Fitting a nanobody to a zinc-finger domain-containing protein

How does a binder cover exposed nonpolar side chains while satisfying the polar and charged groups beside them? This site, on a zinc-finger domain-containing protein from Eubacteriales, poses that problem: a helical face and its neighbouring loops mix aliphatic and aromatic surface with hydroxyls and basic residues.

Target sequence: MQPKYEPSPTPAPNEEAPRGPRCFRCLLSETDHTLYETVRAYIDSLSPELRVPDALYRERLAACTSCKNLINGLCGLCGCFVEARAAKTGSRCPAAAPRW

Starting nanobody (VHH) sequence: QVQLVESGGGLVQAGGSLRLSCAASGNLDDGTIYGWYRQTPGSQRELVATILITRGSSAGNTNYVDSVKGRFTISGDNAKNTVYLQMSSLKPEDTAVYYCNLFNFDDSEKSFDAYWGQGTQVTVSS

Predicted complex (target, then binder):
């Protein structure tokens, strides 16, 4: 049983105006090139010891793109951009049965 | 907890300029992406510009959608926790409600919050 990693209550943006079509199992790089470039810049700003090697990064992303929780680059369990989270050495998949 | 307040919208003639502000209050993470979005009635909210702000950096990485390149500039003021959208050469097509948002990248608590302001109206008359 994974510990309960429930986020603090936050206003859900899903009551707002439509945010465009949902793309299931899609990365941000596939759905929003402009925002992805800025996320890419964040990843590139990480010092090398905080960033996983490319091979591991690709494995983590492959697991996310086969996961039902991925919508428009965001993981439904943590609400984070998987492209950023998967890049960090201290991160793990937030699922009860972690995929990585 | 982060709160965002937009300001600076209004009515302006085509060819004119406006400067929008987005003031963030609360604790910001190590890396924060601010975005300006806009929306017209009956349409999806459209990204306009983004900026990455990291601690210890005064210059942010900026990106723009093609329709505003050369006319809009996003910038930040780390001392005020504020980002700006300088809009120039405004066209009637730029008429929309403009929203500021931010994304934090602190995943240590598994809390990931996208924060949005309430929006500010920009109306460009011909």

Numbering is sequential along each chain and follows no antibody scheme. The structures and binding effects are all computed rather than measured, so they may be mistaken.

At the start, binder Ile33 in CDR1, Thr50 and Leu52 in CDR2, and several framework residues lie along the target helix from Thr34 to Tyr42. CDR3 reaches target Tyr42, Cys80, Phe81, Ala84 and Lys88. Each variant is built on and compared with the working design, the best so far, and its changes carry forward only if it improves on that design.

1. Assume Ile51Leu, Phe105Tyr and Phe112Met are introduced. Is binding predicted to drop? Prediction: yes, it drops. In the working design, CDR2's Ile51 only grazes target Thr38, while in CDR3 Phe105 rests against target Tyr42, Phe81 and Ala84, and Phe112 against target Cys80. The variant has no reliable pose. A new hydroxyl may sit poorly in the largely nonpolar surroundings of Phe105, but the changes cannot be judged separately.

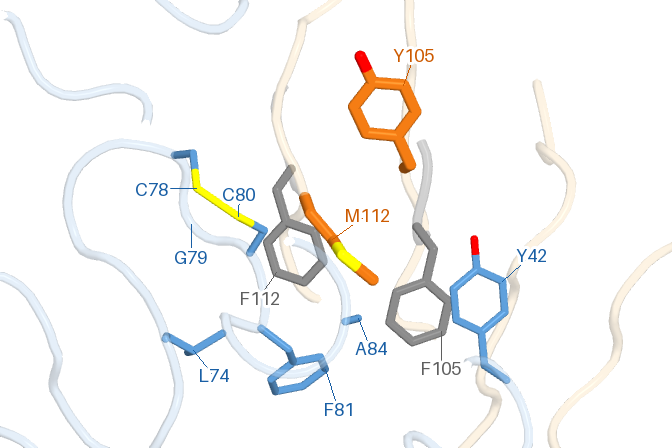
Phe105Tyr and Phe112Met near target Tyr42, Cys80 and Phe81, with old side chains gray, new ones orange and target residues blue. Each close-up shows one of several predicted models, with close polar atoms joined by dashes; a bond that most other predictions lack is treated as absent in the text.

2. The budget covers only variants expected to improve binding. Does Thr50Ser with Phe112Val qualify? Prediction: it doesn't; binding is about flat. Binder Ser50 keeps threonine's hydrogen bond and packing with target Thr38 but, lacking the methyl, loses target Leu35. Val112 gives up target Cys80 and just brushes Gly79. The pose shifts and framework Asn63 meets target Glu37, which may offset the losses.

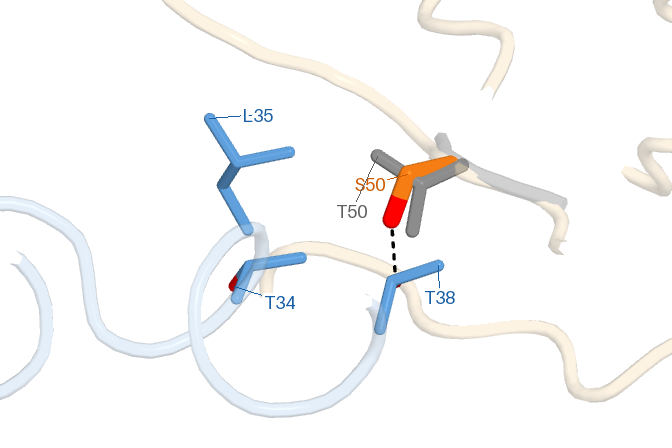
Thr50Ser beside target Thr34, Leu35 and Thr38.

3. How would you characterise the impact of Leu52Thr and Phe105Met on the bound state? Prediction: it is strongly destabilised. Binder Leu52 and Phe105 both contact target Tyr42, with Leu52 also covering target Ala41. The variant cannot be placed with confidence. Shortening one side chain and removing the other's ring plausibly weakens the packing around that tyrosine.

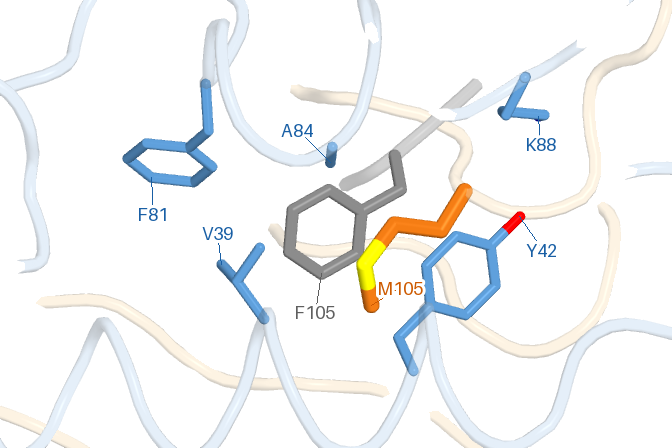
Phe105Met among target Tyr42, Phe81 and Ala84.

4. Suppose Ile33Leu, Ser111Gly and Asp113Pro are made together. Is binding expected to fall? Prediction: yes, steeply. Binder Ile33 sits against target Thr38 and Val39, whereas the two CDR3 residues have no lasting target contact. No dependable pose emerges. Leucine's different branching could spoil the fit, or glycine and proline could reshape CDR3.

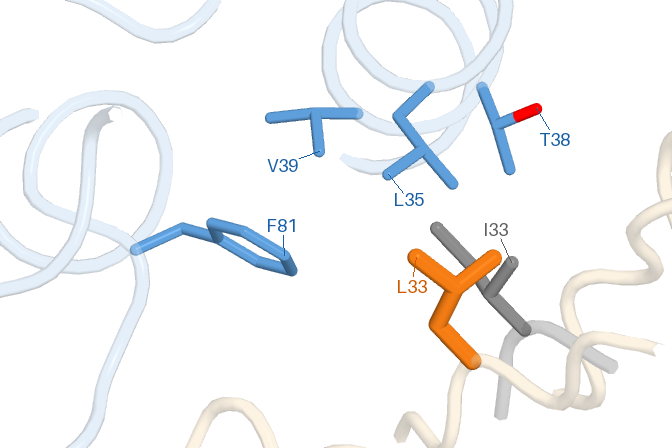
Ile33Leu near target Leu35, Thr38 and Val39.

5. If only predicted gains earn a place, does Phe105Trp with Phe112Ser qualify? Prediction: it doesn't; binding goes down. The binder's two phenylalanines cover target Tyr42, Cys80, Phe81 and Ala84, and where their replacements sit is uncertain. Since a smaller residue at 112 is tolerated in variant 2, tryptophan's bulk is the likelier cause, though it is not tested alone.

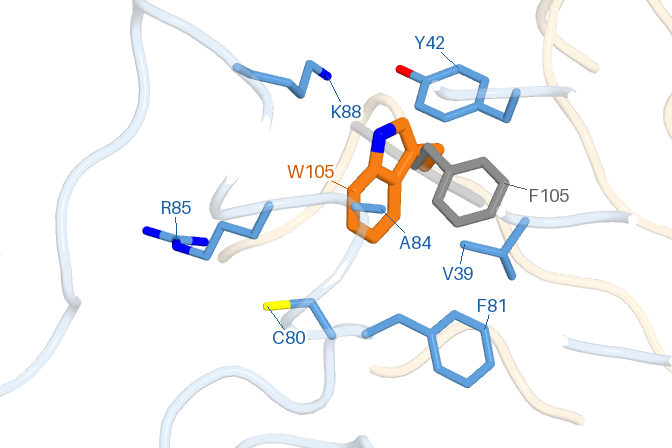
Phe105Trp among target Tyr42, Phe81, Ala84 and Lys88.

6. What does Ile33Val alone do to the bound state? Prediction: the bound state is destabilised. Valine keeps isoleucine's branching but is a carbon shorter, and the model no longer settles on a pose. This suggests that the CDR1 side chain needs its full reach to fit against target Thr38 and Val39.

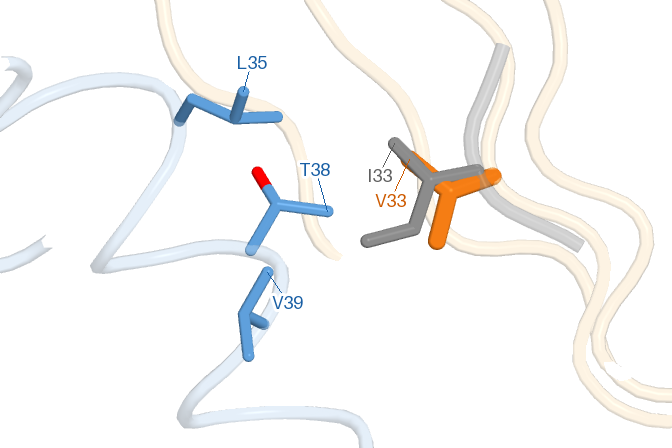
Ile33Val beside target Leu35, Thr38 and Val39.

7. Assume Leu52Tyr is introduced. Is binding predicted to drop? Prediction: no, it stays about level. Binder Tyr52 preserves the packing with target Ala41 and Tyr42 and adds a hydrogen bond to Ser45. As the pose adjusts, binder Asn63 meets target Glu37, binder Phe105 meets target Val39, and binder Asp106 forms a salt bridge with target Lys88. The extra contacts bring no clear gain, perhaps because polar groups must shed water to pair, and Leu52 stays.

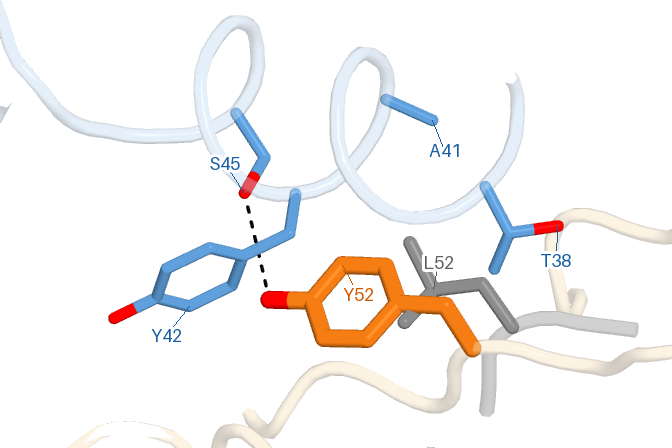
Leu52Tyr beside target Ala41, Tyr42 and Ser45.

8. There is budget only for better predicted binders. Does Ser111Tyr with Phe112Gly and Asp113Leu qualify? Prediction: no, binding weakens. Of these CDR3 residues, only Phe112 has a steady contact beforehand, with target Cys80. The variant lacks a trustworthy pose. Glycine removes that side chain and may loosen the loop, and the larger neighbours evidently do not compensate.

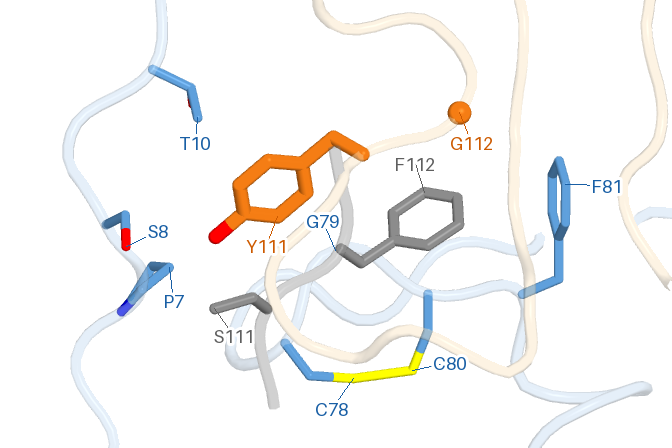
Ser111Tyr and Phe112Gly near target Pro7, Ser8, Cys80 and Phe81.

9. How does Thr50Pro affect the bound state? Prediction: it is greatly destabilised. Binder Thr50 nestles against target Leu35 and Thr38 and hydrogen-bonds to the latter, while Pro50 yields no convincing pose. Proline lacks both the hydroxyl and the backbone NH that the tolerated serine retains, so a lost hydrogen bond or a distorted strand could be responsible.

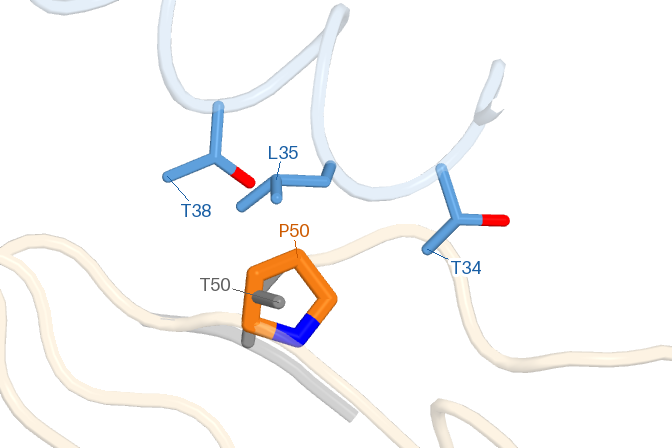
Thr50Pro beside target Thr34, Leu35 and Thr38.

10. Suppose CDR3 takes Lys110Gly, Phe112Asp and Asp113Tyr. Is binding expected to fall? Prediction: no, it rises, and all three changes enter the working design. Where Lys110 only grazes target Arg85, Gly110 hydrogen-bonds to it through the backbone. Asp112 keeps the contact with target Cys80 and adds a salt bridge to Lys88, and Tyr113 newly reaches target Lys4. The pose shifts, letting binder Asp107 hydrogen-bond to target Tyr42. Better charge matching with this basic patch may help, but no single change can take the credit.

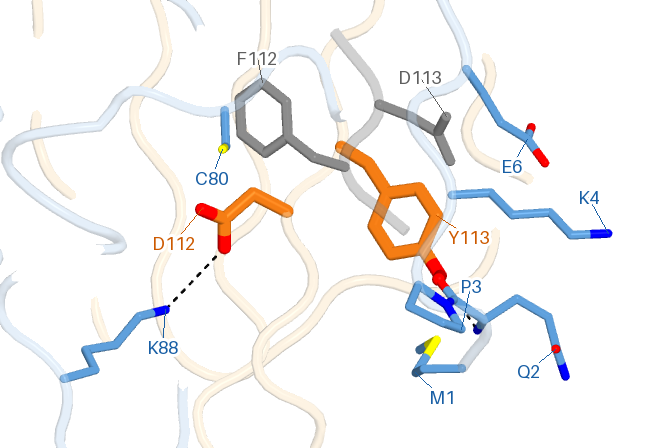
Phe112Asp and Asp113Tyr near target Lys4, Cys80 and Lys88.

11. Only expected improvements are funded. Does Leu52Lys with Tyr115His make the cut? Prediction: it doesn't; binding falls sharply. Binder Leu52 covers target Ala41 and Tyr42, and CDR3's Tyr115 leans on target Glu6. The new contacts cannot be assigned. A charge may be costly on a patch that accepts leucine or tyrosine, although His115 could also contribute.

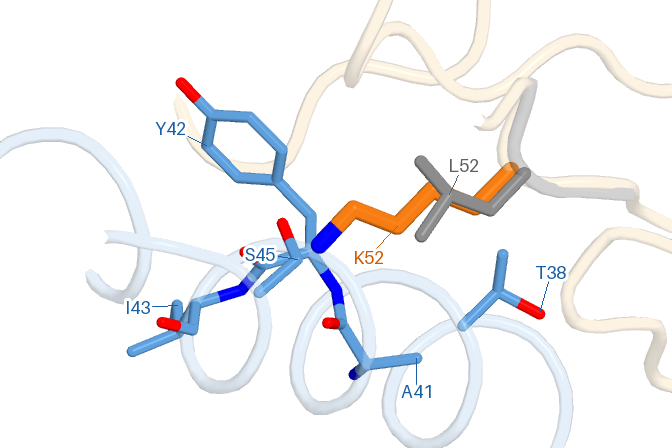
Leu52Lys beside target Ala41, Tyr42 and Ser45.

12. How would you characterise the bound state after Phe105Leu, Asp106Phe and Tyr115Trp? Prediction: it is much less stable. These CDR3 changes remove the ring that meets target Tyr42, Phe81 and Ala84, take away a negative charge near target Lys88, and enlarge the residue on target Glu6. With no reliable pose, loss of the Phe105 ring is a reasonable but unproven explanation.

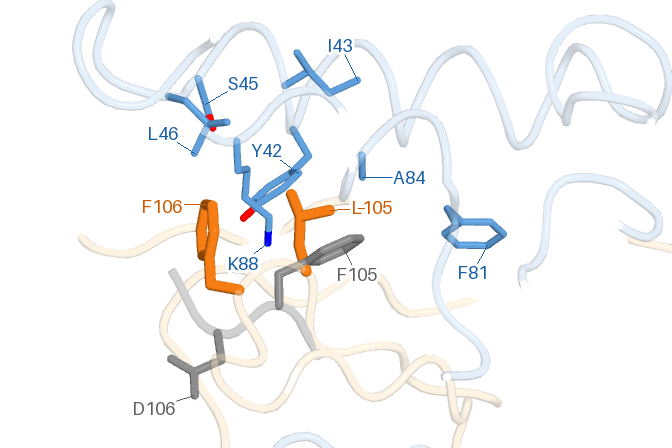
Phe105Leu and Asp106Phe near target Tyr42, Phe81, Ala84 and Lys88.

13. Assume Asp29Asn and Asp112Ile are introduced. Is binding predicted to drop? Prediction: no, it holds roughly level. CDR1 position 29 has no steady target contact either way. Binder Ile112 retains target Cys80 and trades the salt bridge with Lys88 for packing against Phe81, while the shifted pose parts binder Phe103 from target Leu74. Nonpolar contact seems able to stand in for the charge pair, and the working design is unchanged.

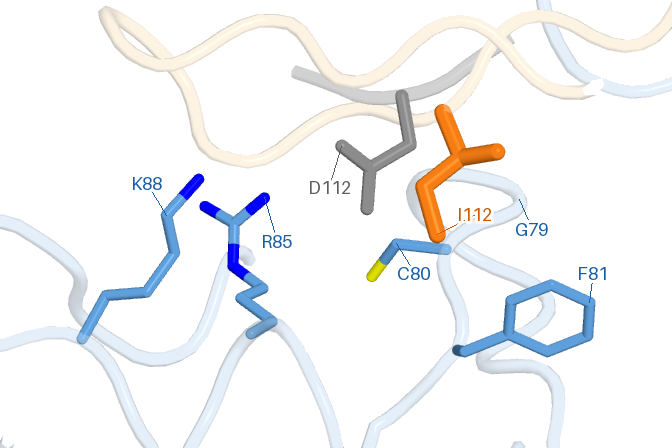
Asp112Ile near target Cys80, Phe81 and Lys88.

14. With room only for predicted gains, does Gly110Ala with Ser111Arg and Asp112Asn qualify? Prediction: it doesn't; binding is essentially flat. Binder Ala110 loses the hydrogen bond to target Arg85, and Arg111, like serine, only skims the target. Asn112 exchanges target Cys80 and Lys88 for a backbone-to-backbone hydrogen bond with Cys78. In the altered pose, binder Phe105 gains a backbone hydrogen bond to target Lys88 while binder Asp107 releases target Tyr42. The trades appear to cancel.

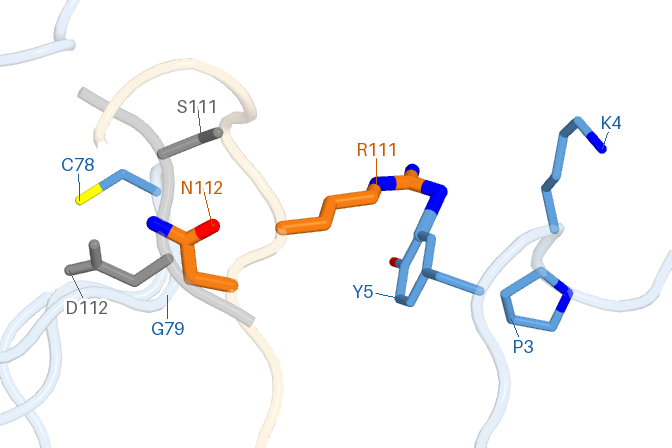
Asp112Asn and Ser111Arg near target Tyr5, Cys78 and Gly79.

15. What do Thr54Ile and Ser111Gln do to the bound state? Prediction: it is stabilised, and both changes carry forward. In CDR2, Ile54 lightly touches target Tyr42 as well as Ser45, which threonine already brushes. Binder position 111 moves its glancing contacts from target Lys4 and Arg85 to Leu77, Cys78 and Pro94. The pose shifts and binder Asp107 loses its hydrogen bond to target Tyr42. These contacts do not explain the gain.

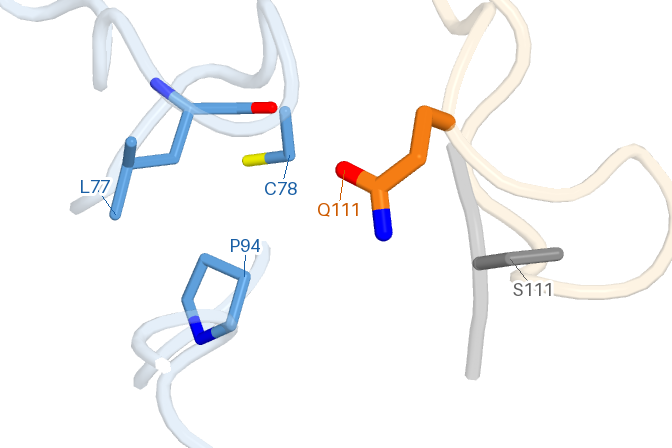
Ser111Gln near target Leu77, Cys78 and Pro94.

16. Suppose Leu28Ile, Asp107Ser and Asp112Phe are made. Is binding expected to fall? Prediction: yes, by a lot. CDR1 position 28 makes no steady contact before or after, and Ser107 loses a faint touch on target Ser91. Binder Asp112 has no stable partner in the current working design, and Phe112 merely grazes target Cys78 and Gly79 in a shifted pose. The contacts explain little, though removing two negative charges near a basic patch may matter.

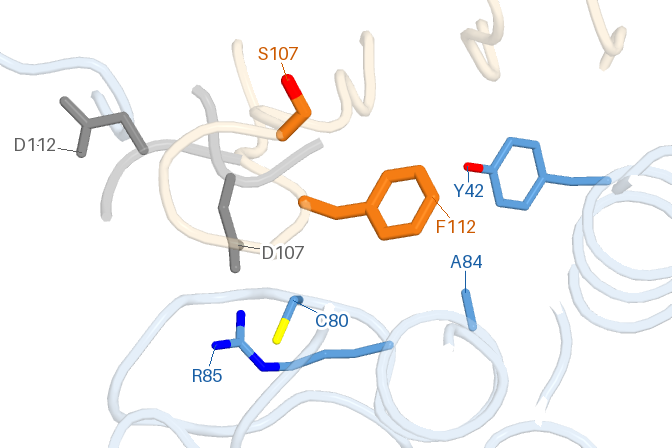
Asp112Phe and Asp107Ser near target Tyr42, Cys80 and Arg85.

17. The budget allows only variants predicted to bind better. Does Phe103Ile qualify? Prediction: it qualifies; binding goes up greatly, and Ile103 joins the working design. This CDR3 position contacts target Phe81 before and after, but the pose moves. Framework Gln44 gains a hydrogen bond to the backbone of target Gly20, binder Ile54 settles against target Ser45, and binder Asp106 makes a backbone hydrogen bond to target Lys88, although binder Thr50 leaves target Leu35. The smaller side chain probably lets the wider interface seat better.

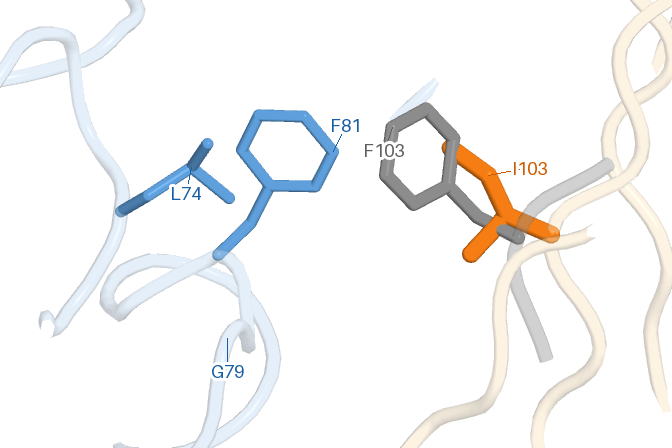
Phe103Ile beside target Leu74, Gly79 and Phe81.

18. How would you characterise the impact of Asp107Ile and Ala114Leu? Prediction: the bound state is strongly destabilised. Binder Asp107 now hydrogen-bonds to target Tyr42 and rests on Leu46, whereas Ile107 contacts target Leu46 and Leu50 but cannot make that bond. Binder position 114 swaps a light touch on target Ser8 for one on Pro13. The pose shifts, restoring some earlier contacts but detaching binder Glu109 from target Lys88 and binder Gln111 from target Cys78 and Cys80. Aspartate may help hold CDR3 in place, though Leu114 could share the blame.

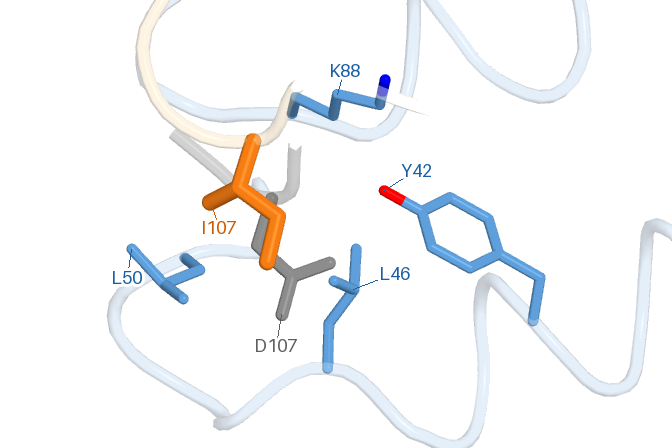
Asp107Ile near target Tyr42, Leu46 and Leu50.

19. Assume Leu52Trp and Gly110Trp are introduced. Is binding predicted to drop? Prediction: yes, severely. Binder Leu52 lies on target Ala41 and Tyr42, and Gly110 passes close to target Cys80, Arg85, Lys88, Gly90 and Ser91. No credible pose results. Since position 52 accepts tyrosine, crowding at 110 seems the likelier problem, but either tryptophan could be too large.

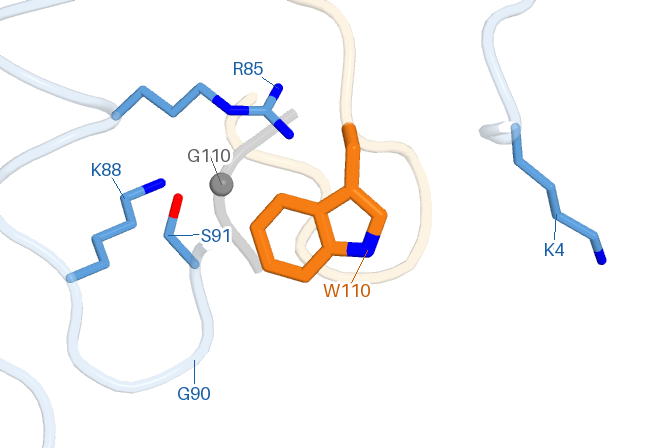
Gly110Trp among target Arg85, Lys88, Gly90 and Ser91.

The best design overall is variant 17, which carries Thr54Ile, Phe103Ile, Lys110Gly, Ser111Gln, Phe112Asp and Asp113Tyr. It is predicted to bind far better than the starting nanobody, and its interface is modelled with confidence.

Final sequence: QVQLVESGGGLVQAGGSLRLSCAASGNLDDGTIYGWYRQTPGSQRELVATILIIRGSSAGNTNYVDSVKGRFTISGDNAKNTVYLQMSSLKPEDTAVYYCNLINFDDSEGQDYAYWGQGTQVTVSS

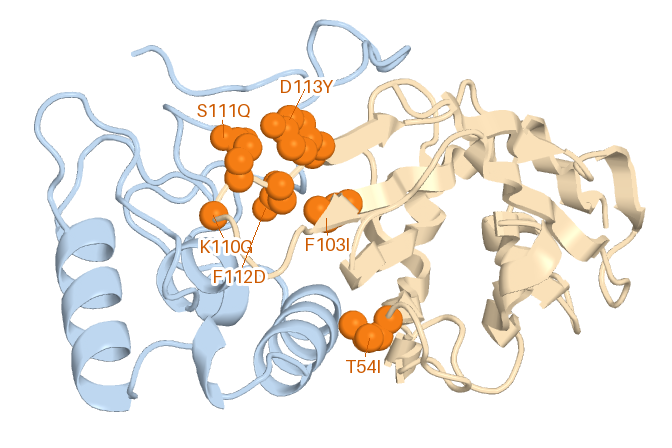
The final complex, with the target pale blue, the binder pale orange and side chains that differ from the start as orange spheres.

What does this target want from a binder? Along its helix, the predictions favor isoleucine at binder position 33, a small hydroxyl-bearing residue at 50 to bond with target Thr38, and leucine or tyrosine at 52 over target Ala41 and Tyr42. Binder Ile54 and framework Leu47, Asn61, Asn63 and Val65 complete that face. Against target Phe81 they favor isoleucine over phenylalanine at 103, the only gain traced to a single change. They also favor keeping binder Phe105 on target Tyr42 and Ala84, although its replacements all come with other changes.

Around target Cys78, Cys80, Arg85 and Lys88, the predictions favor a polar, acidic CDR3 with backbone groups free to hydrogen-bond. Binder Gly110, Gln111 and Asp112 fit this pattern, flanked by Asp107 on target Tyr42 and Tyr113 on target Tyr5 and Glu6, though position 112 accepts several chemistries. The predictions argue against shortening Ile33 or putting proline at 50 and, less certainly because the changes are combined, against lysine at 52, great bulk at 110 and the loss of Asp107.